The surface this binder covers runs from a set of beta strands onto a neighbouring helical stretch of the target, a HicB-like antitoxin of toxin-antitoxin system domain-containing protein from the Microgenomates group. It mixes acidic side chains with hydrophobic ones. The binder is a 78-residue helical minibinder. All structures and binding effects described here are computed, and none is measured in a laboratory.

Target sequence: MYFLITFNFAPTKLYLAILWYNLFMRKNLKIMEYNAVFTSEDGGGFSVSVPELSGCFSQGDTFEEAQKNIKEAIELYLEPEFNKAPVYSVDPRNQFMAPIKVTFAI

Starting binder sequence: SDRDELRREIRELAEEASRLMRNPGARRAGGKIQLRALRLLRRLIRSGDDDDDDDDLRRLAREATREAEEAREAASNA

The binder's second helix supplies most of the interface. Over the strands, its Arg27, Arg28, Lys32 and Gln34 meet the region around target Glu41, Phe57 and Gln59. Further along, its Leu35, Leu38, Arg39, Leu41, Arg42 and Ile45 face the target from Asn69 to Phe82. Each variant is made from the running best, initially this starting design, and compared with it. Edits always refer to binder residues.

The Arg39Gln/Arg42Phe variant is predicted to bind the target far worse. Binder Arg39 normally forms a salt bridge with target Glu72, while Arg42 rests against target Leu76 and Glu79. The variant has no reliable bound arrangement, so its new contacts are unknown. Removing positive charge beside an acidic surface is a plausible cause.

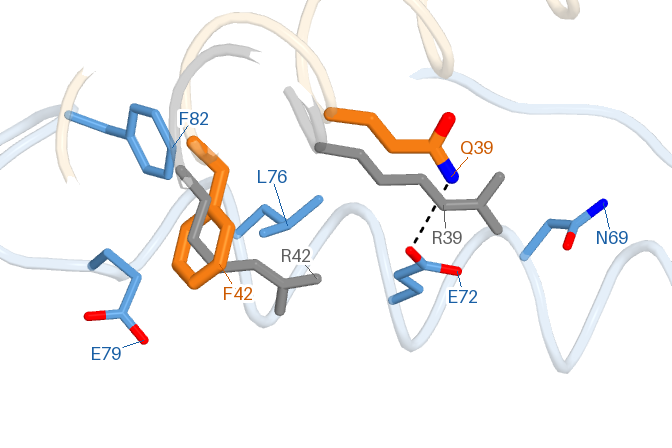
Arg42Phe and Arg39Gln near target Glu72, Leu76 and Glu79, with old side chains in gray, new ones in orange and target residues in blue. Each close-up shows one of several predicted models, with close polar atoms joined by dashes; the discussion ignores those that don't recur across predictions.

The short version for Arg27Glu/Leu35Asn: much worse predicted binding. Binder Arg27 pairs with target Glu41, and binder Leu35 lies against target Asn69, Glu72 and Ala73. The variant cannot be placed with confidence. Glutamate would set like charges together, and asparagine would put a polar amide where leucine fits, so either edit could be responsible.

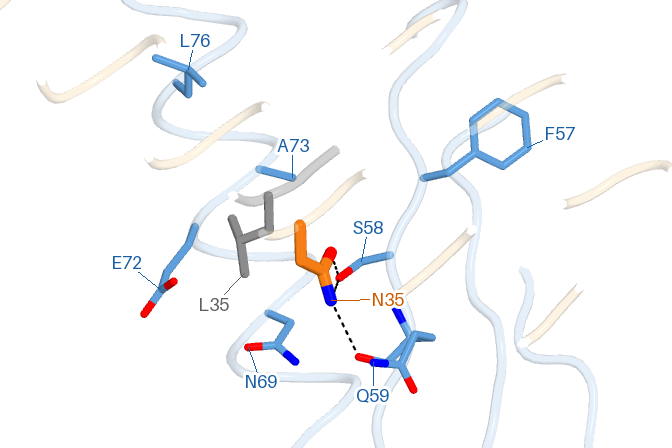
Leu35Asn with target residues including Asn69, Glu72 and Ala73.

Upon Arg28Asn/Arg72Tyr, the complex is predicted to form far less readily. Binder Arg28 hydrogen-bonds to target Gln59 and the backbone of Gly44 and Gly60, and makes a salt bridge with Asp61. Binder Arg72, on the third helix, touches target Phe57. No trustworthy complex emerges. Asparagine is neutral and probably too short for the Arg28 network, though its effect cannot be separated from the tyrosine's.

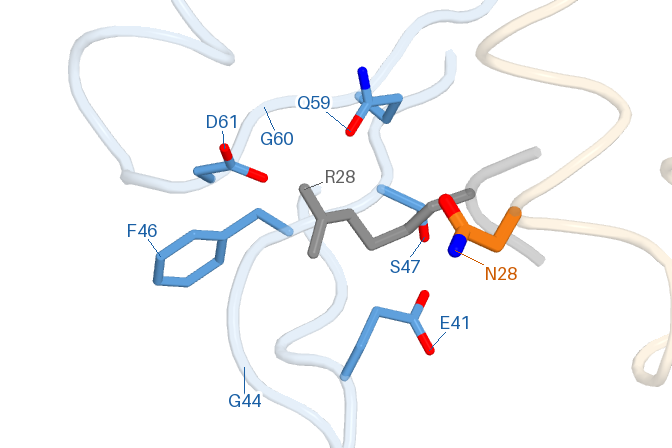
Arg28Asn among target Glu41, Gly44, Gln59, Gly60 and Asp61.

What Gly30Glu/Leu35Ala/Arg42Ala does to predicted binding is reduce it sharply. Binder Gly30 only grazes target Phe57, whereas Leu35 and Arg42 lean on the target's helical side. The new contacts are uncertain, but the alanines would strip away packing surface, and glutamate would add bulk and negative charge near an already acidic target.

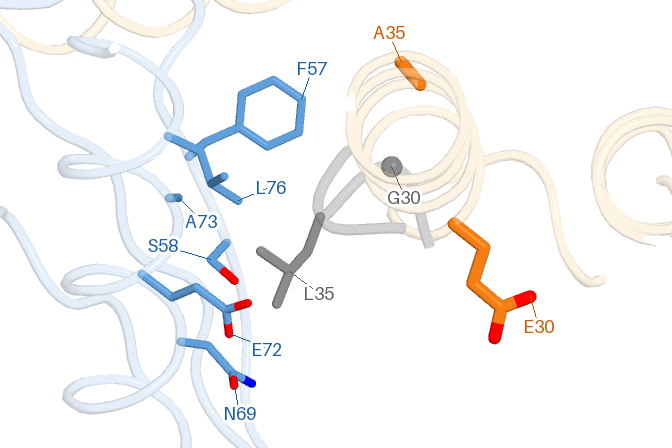
Leu35Ala and Gly30Glu, laid onto the earlier design's pose, near target Phe57, Asn69, Glu72 and Ala73.

The Arg28Gln/Leu35Asn/Ile45Met variant is expected to bind the target much more weakly. It alters the binder's Arg28 network, its Leu35 packing and the contact of its Ile45 with target Glu81 and Phe82, and no dependable geometry results. Glutamine can donate hydrogen bonds but cannot replace a salt bridge to target Asp61, which is one of several possible costs.

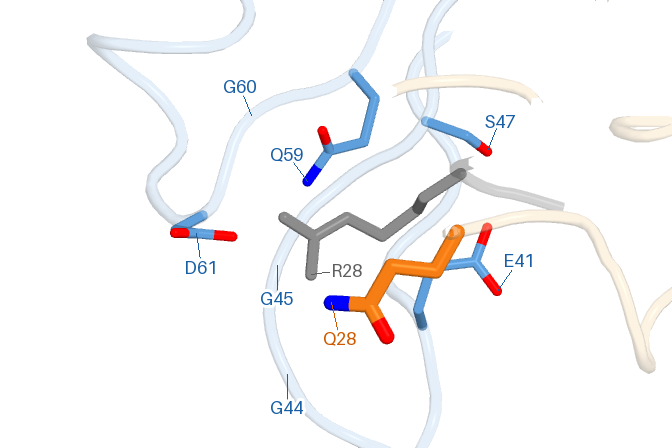
Arg28Gln beside target Gly44, Gly45, Gln59, Gly60 and Asp61.

For Leu57Thr, the short version is better predicted binding. Binder position 57 lies in the third helix, and neither leucine nor threonine keeps a steady contact with the target. Elsewhere, Ala17, Ser18 and Met21 of the binder's first helix settle against target Phe57. Binder Glu69 leaves target Gly55 and Phe57, and binder Arg42 stops packing against target Glu79. The effect seems indirect, perhaps because a smaller side chain lets the helices shift. This variant becomes the running best.

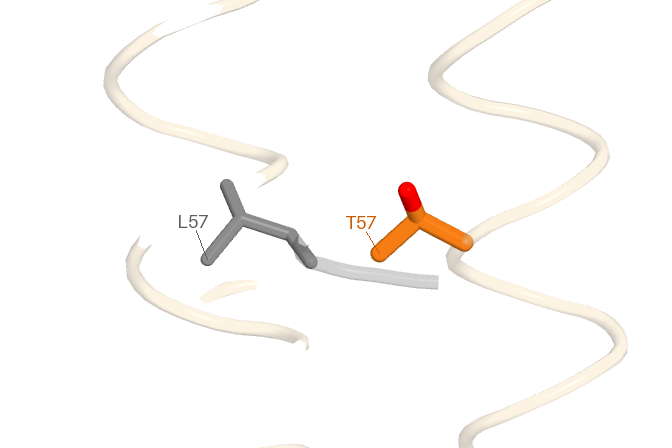
Leu57Thr, with the old binder laid onto the new pose and no target residue close enough to be drawn.

With Lys32Met/Gln34Pro/Arg39Met, the modelled complex forms far less readily. In the running best, binder Lys32 touches target Gln59, Gln34 hydrogen-bonds to the backbone of target Gly55 and Phe57, and Arg39 pairs with target Glu72. How the variant would sit is unresolved. The methionines remove positive charge, and proline, which lacks a backbone amide hydrogen, may distort the main binding helix.

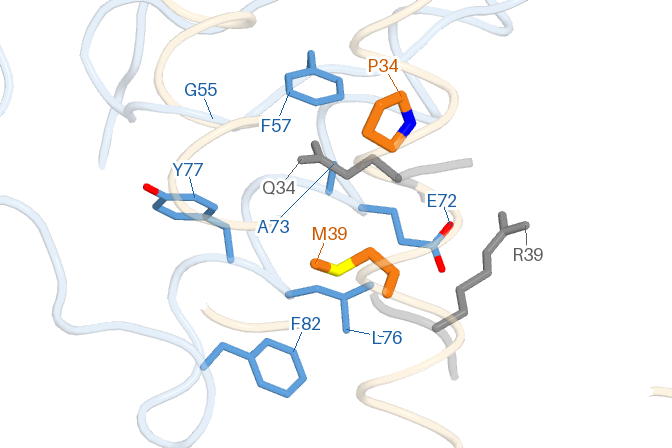
Gln34Pro and Arg39Met, laid onto the earlier design's pose, with target Gly55, Phe57 and Glu72.

Relative to the running best, what Arg27Lys does to predicted binding is reduce it. The lysine still lies against target Glu41, but the salt bridge is gone. The binder's first helix also leaves target Phe57, which binder Glu69 and Arg72 touch instead. Charge alone is apparently insufficient here: arginine's longer reach and broad guanidinium group probably suit the glutamate better.

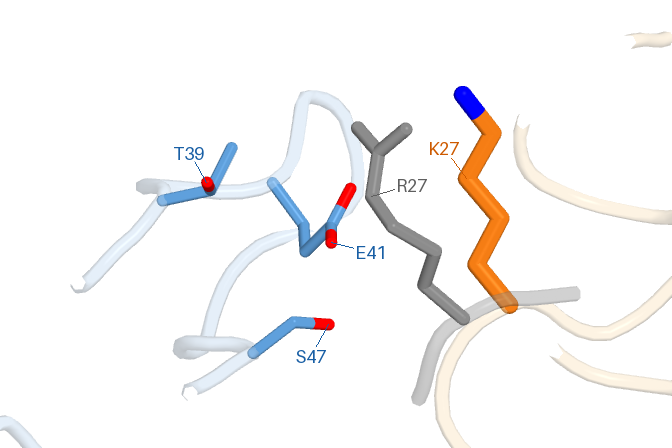
Arg27Lys beside target Thr39, Glu41 and Ser47.

The Arg27Asn/Arg28Tyr/Gln34Lys variant is computed to bind the target far worse. The original side chains supply salt bridges to target Glu41 and Asp61, along with hydrogen bonds to the target's backbone. Their replacements yield no convincing placement. Losing both arginines over the strands is a likely cause, although the lysine may contribute.

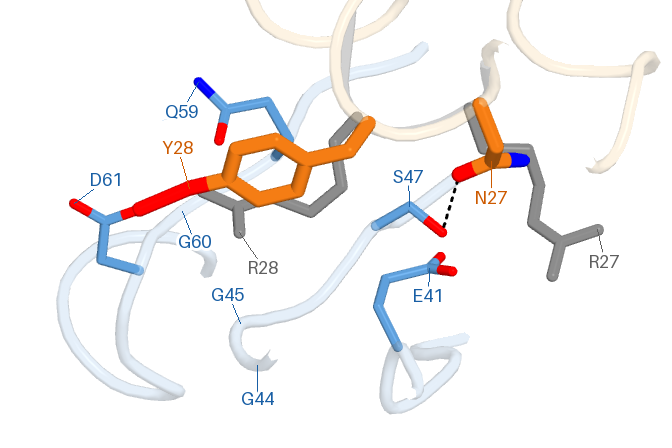
Arg28Tyr and Arg27Asn near target Glu41, Ser47, Gln59 and Asp61.

The short version for Ala17Arg/Arg27Ser/Gly31Ser: a large predicted loss of binding. Binder Ala17 sits against target Phe57, and binder Gly31 skims target Phe57, Ser58 and Gln59. The new contacts cannot be read reliably. Larger residues at these positions might crowd the strand, while serine at binder position 27 gives up the charge pairing with target Glu41.

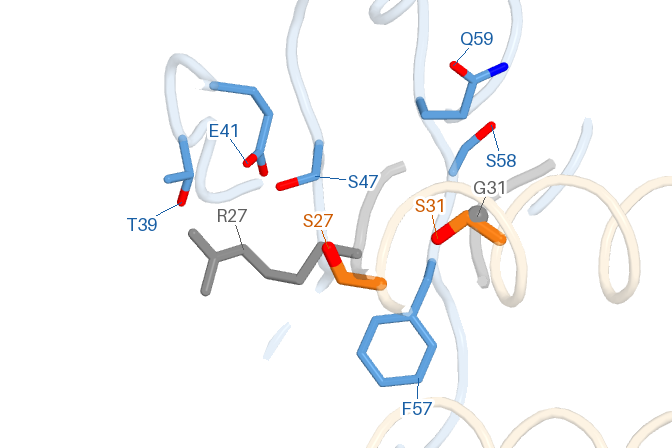
Gly31Ser and Arg27Ser with target Glu41, Phe57, Ser58 and Gln59.

Upon Leu38Lys/Arg46Ile, the complex is expected to form much less readily. Binder Leu38 nestles among target Ala73, Leu76 and Phe82, whereas binder Arg46 hardly reaches target Glu79. No clear binding mode appears. Burying a charged lysine in that hydrophobic patch would be costly, but this variant does not isolate that edit.

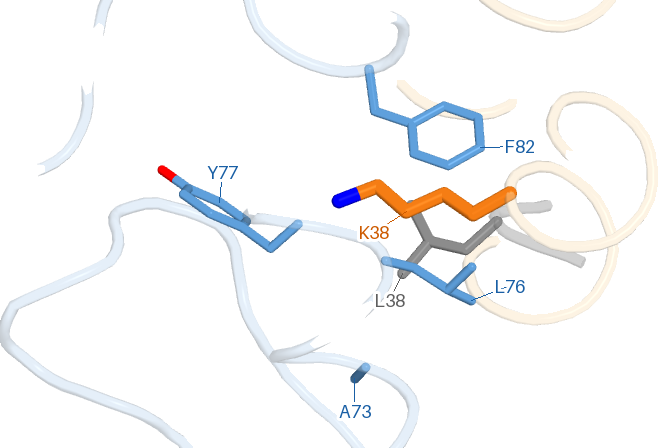
Leu38Lys among target Ala73, Leu76, Tyr77 and Phe82.

What Ile45Val does to predicted binding is essentially nothing. Isoleucine touches target Glu81 and Phe82, while the shorter valine keeps only Glu81. Binder Gln34 also loses its hydrogen bond to the backbone of target Phe57. These contacts appear to matter little in this setting. The running best stays as it is, with Ile45.

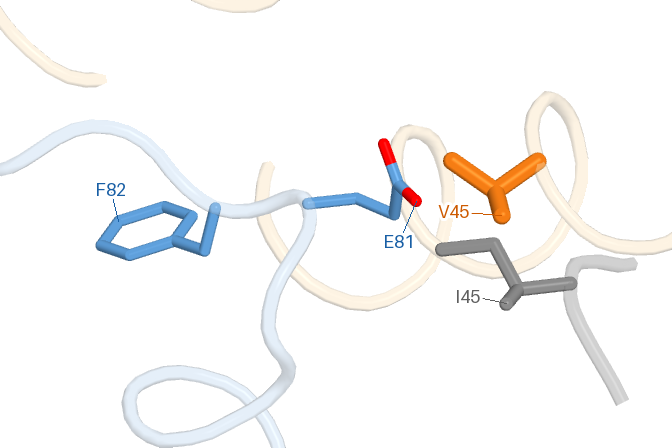
Ile45Val beside target Glu81 and Phe82.

The Arg28Tyr/Gln34Tyr/Arg39Glu variant is predicted to bind the target much worse. Aromatic rings replace binder side chains that hydrogen-bond to the target's backbone, and the partner of target Glu72 becomes negative. With no credible complex to inspect, crowding, charge repulsion and loss of the binder's Arg28 network all remain possible explanations.

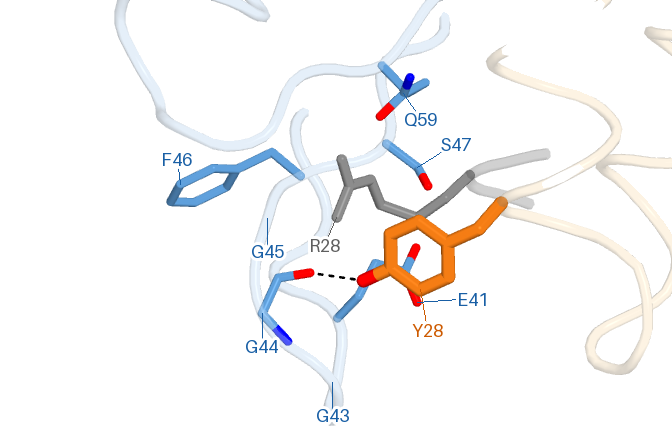
Arg28Tyr near target Glu41, Gly44, Gly45, Phe46 and Gln59.

For Arg27Ile/Gly30Glu/Gly31Pro, the short version is far weaker expected binding. Binder Arg27 can no longer supply its salt bridge to target Glu41, and both glycines that brush target Phe57 gain side chains. The variant's position on the target is uncertain. Besides the unfavorable shift in charge, proline may bend the helix where it passes the strands.

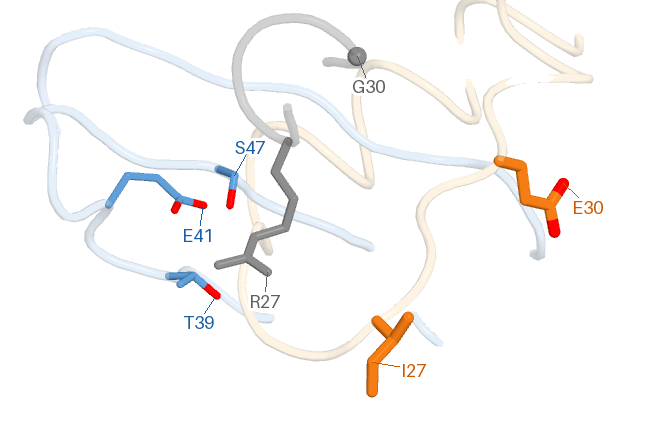
Arg27Ile and Gly30Glu, laid onto the earlier design's pose, with target Thr39, Glu41 and Ser47.

Upon Leu38Ile/Leu41Asp, the modelled complex forms far less readily. Both binder leucines touch target Phe82, and Leu38 also reaches target Ala73 and Leu76. The variant finds no well-defined fit. Isoleucine branches close to the backbone and may fill the patch poorly, while a short, negative aspartate is an unpromising neighbour for an aromatic ring.

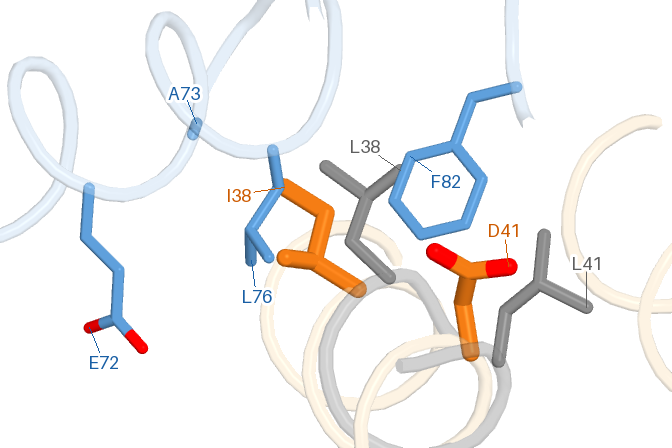
Leu38Ile and Leu41Asp, laid onto the earlier design's pose, near target Ala73, Leu76 and Phe82.

What Arg28Gln/Lys32Phe/Leu35Ile does to computed binding is reduce it greatly. Binder Arg28 and Lys32 both contact target Gln59, and binder Leu35 rests on the adjacent target helix. No replacement contacts can be assigned with confidence. The loss may reflect reduced positive charge, altered side-chain shape or both.

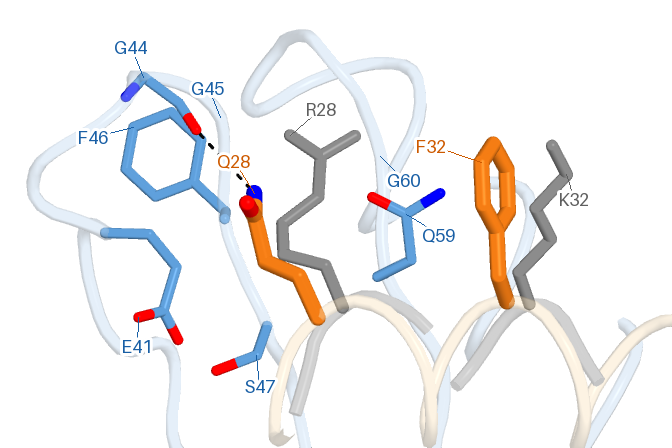
Arg28Gln and Lys32Phe with target Glu41, Phe46, Gln59 and Gly60.

The Gln34Met/Leu41Met variant is predicted to bind the target better. Binder Met34 gives up glutamine's backbone hydrogen bonds but stays against target Phe57, and Met41 keeps leucine's contact with target Phe82. Flexible, nonpolar methionine often fits aromatic rings well, and it costs less to remove from water than glutamine. That may explain the gain, though the contacts alone do not, and neither edit can be credited separately. Both join Leu57Thr in the running best.

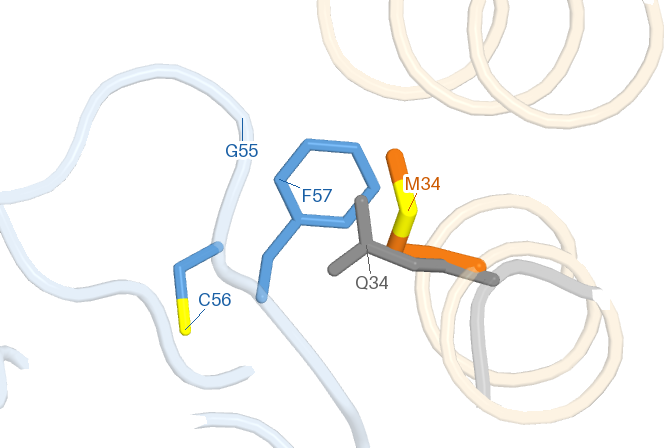
Gln34Met beside target Gly55, Cys56 and Phe57.

The short version for Ser18Asn/Arg27Asn: far worse predicted binding. Binder Asn18 touches target Phe57 just as serine does. Binder Asn27, however, loses the salt bridge and makes only glancing contact with target Glu41 and Ser47. Together with Arg27Lys, this suggests that the salt bridge matters, although a cost from Ser18Asn cannot be excluded.

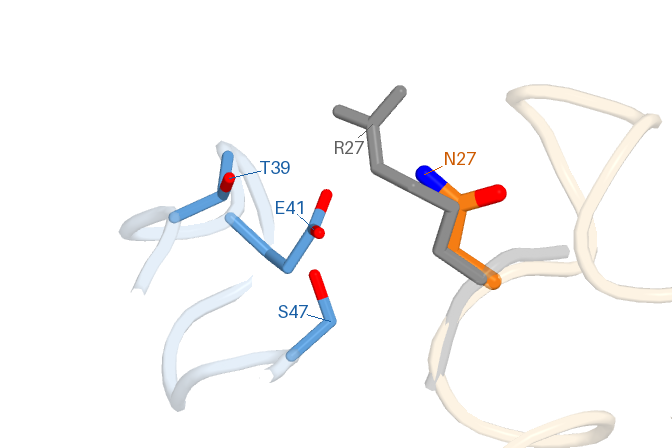
Arg27Asn beside target Thr39, Glu41 and Ser47.

Upon Met34Ala/Met41Arg/Ile45Val, the complex is predicted to form more readily. Binder Ala34 still touches target Phe57. Binder Arg41 keeps the contact with target Phe82 and adds hydrogen bonds to the backbone of target Leu76 and Tyr77, while binder position 45 shifts from target Glu81 to Phe82. Elsewhere, binder Arg42 regains its packing against target Glu79, and binder Ala17 and Ser18 leave target Phe57. Arginine plausibly suits position 41 because its stem can lie along the ring while its tip reaches carbonyls at the end of a target helix. The gain belongs to the edits as a group, and all are carried forward.

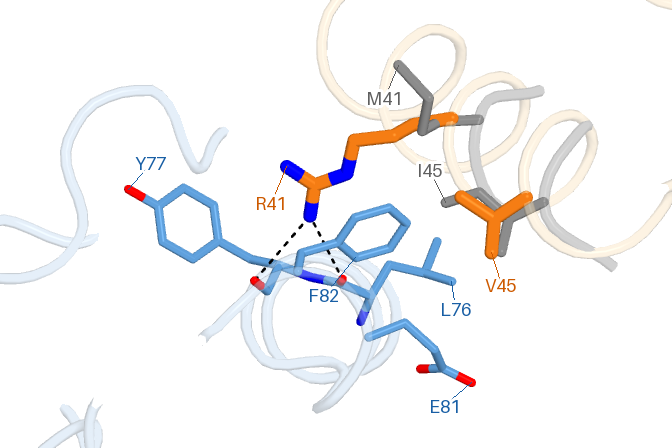
Met41Arg and Ile45Val with target Leu76, Tyr77, Glu81 and Phe82.

The overall best design is therefore Gln34Ala/Leu41Arg/Ile45Val/Leu57Thr, written relative to the start. It is predicted to bind far better than the starting design, and its interface is modelled with confidence.

Final binder sequence: SDRDELRREIRELAEEASRLMRNPGARRAGGKIALRALRLRRRLVRSGDDDDDDDDTRRLAREATREAEEAREAASNA

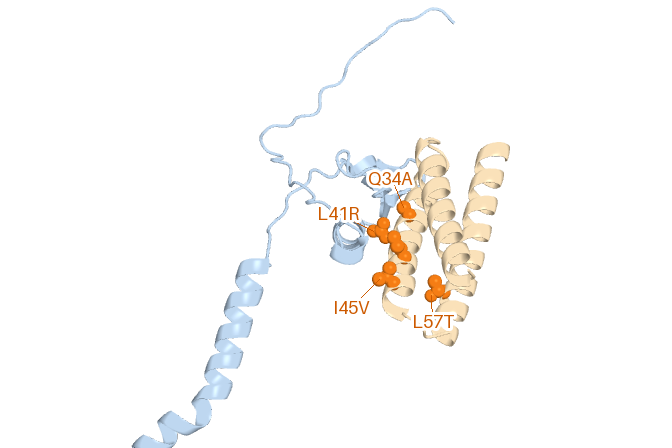
The whole final complex, with the target in pale blue, the binder in pale orange and side chains that differ from the start as orange spheres.

Against this target, the predictions favor a helix that combines hydrophobic packing with well-placed arginines. Over the strands, they favor binder Arg27 against target Glu41, where even lysine falls short, and binder Arg28 among target Gly44, Gln59, Gly60 and Asp61, with binder Lys32 alongside. On the helical side, binder Leu35 and Leu38 cover the area around target Ala73 and Leu76, while binder Arg39 and Arg42 pair with target Glu72 and Glu79. Except for Arg27, these preferences rest on combined edits, so their individual weights are uncertain.

The room for improvement appears around the target's phenylalanines. Binder position 34 accepts nonpolar methionine or alanine against target Phe57 and needs no side-chain hydrogen bond. Near target Phe82, the better designs carry a long methionine or arginine at binder position 41 and isoleucine or valine at 45. Threonine at binder position 57 helps from outside the interface.

The predictions disfavor variants that remove the interface arginines, add acidic residues to the binding face, put polar side chains at binder positions 35 and 38, enlarge binder glycines 30 and 31, or introduce proline into the binding helix.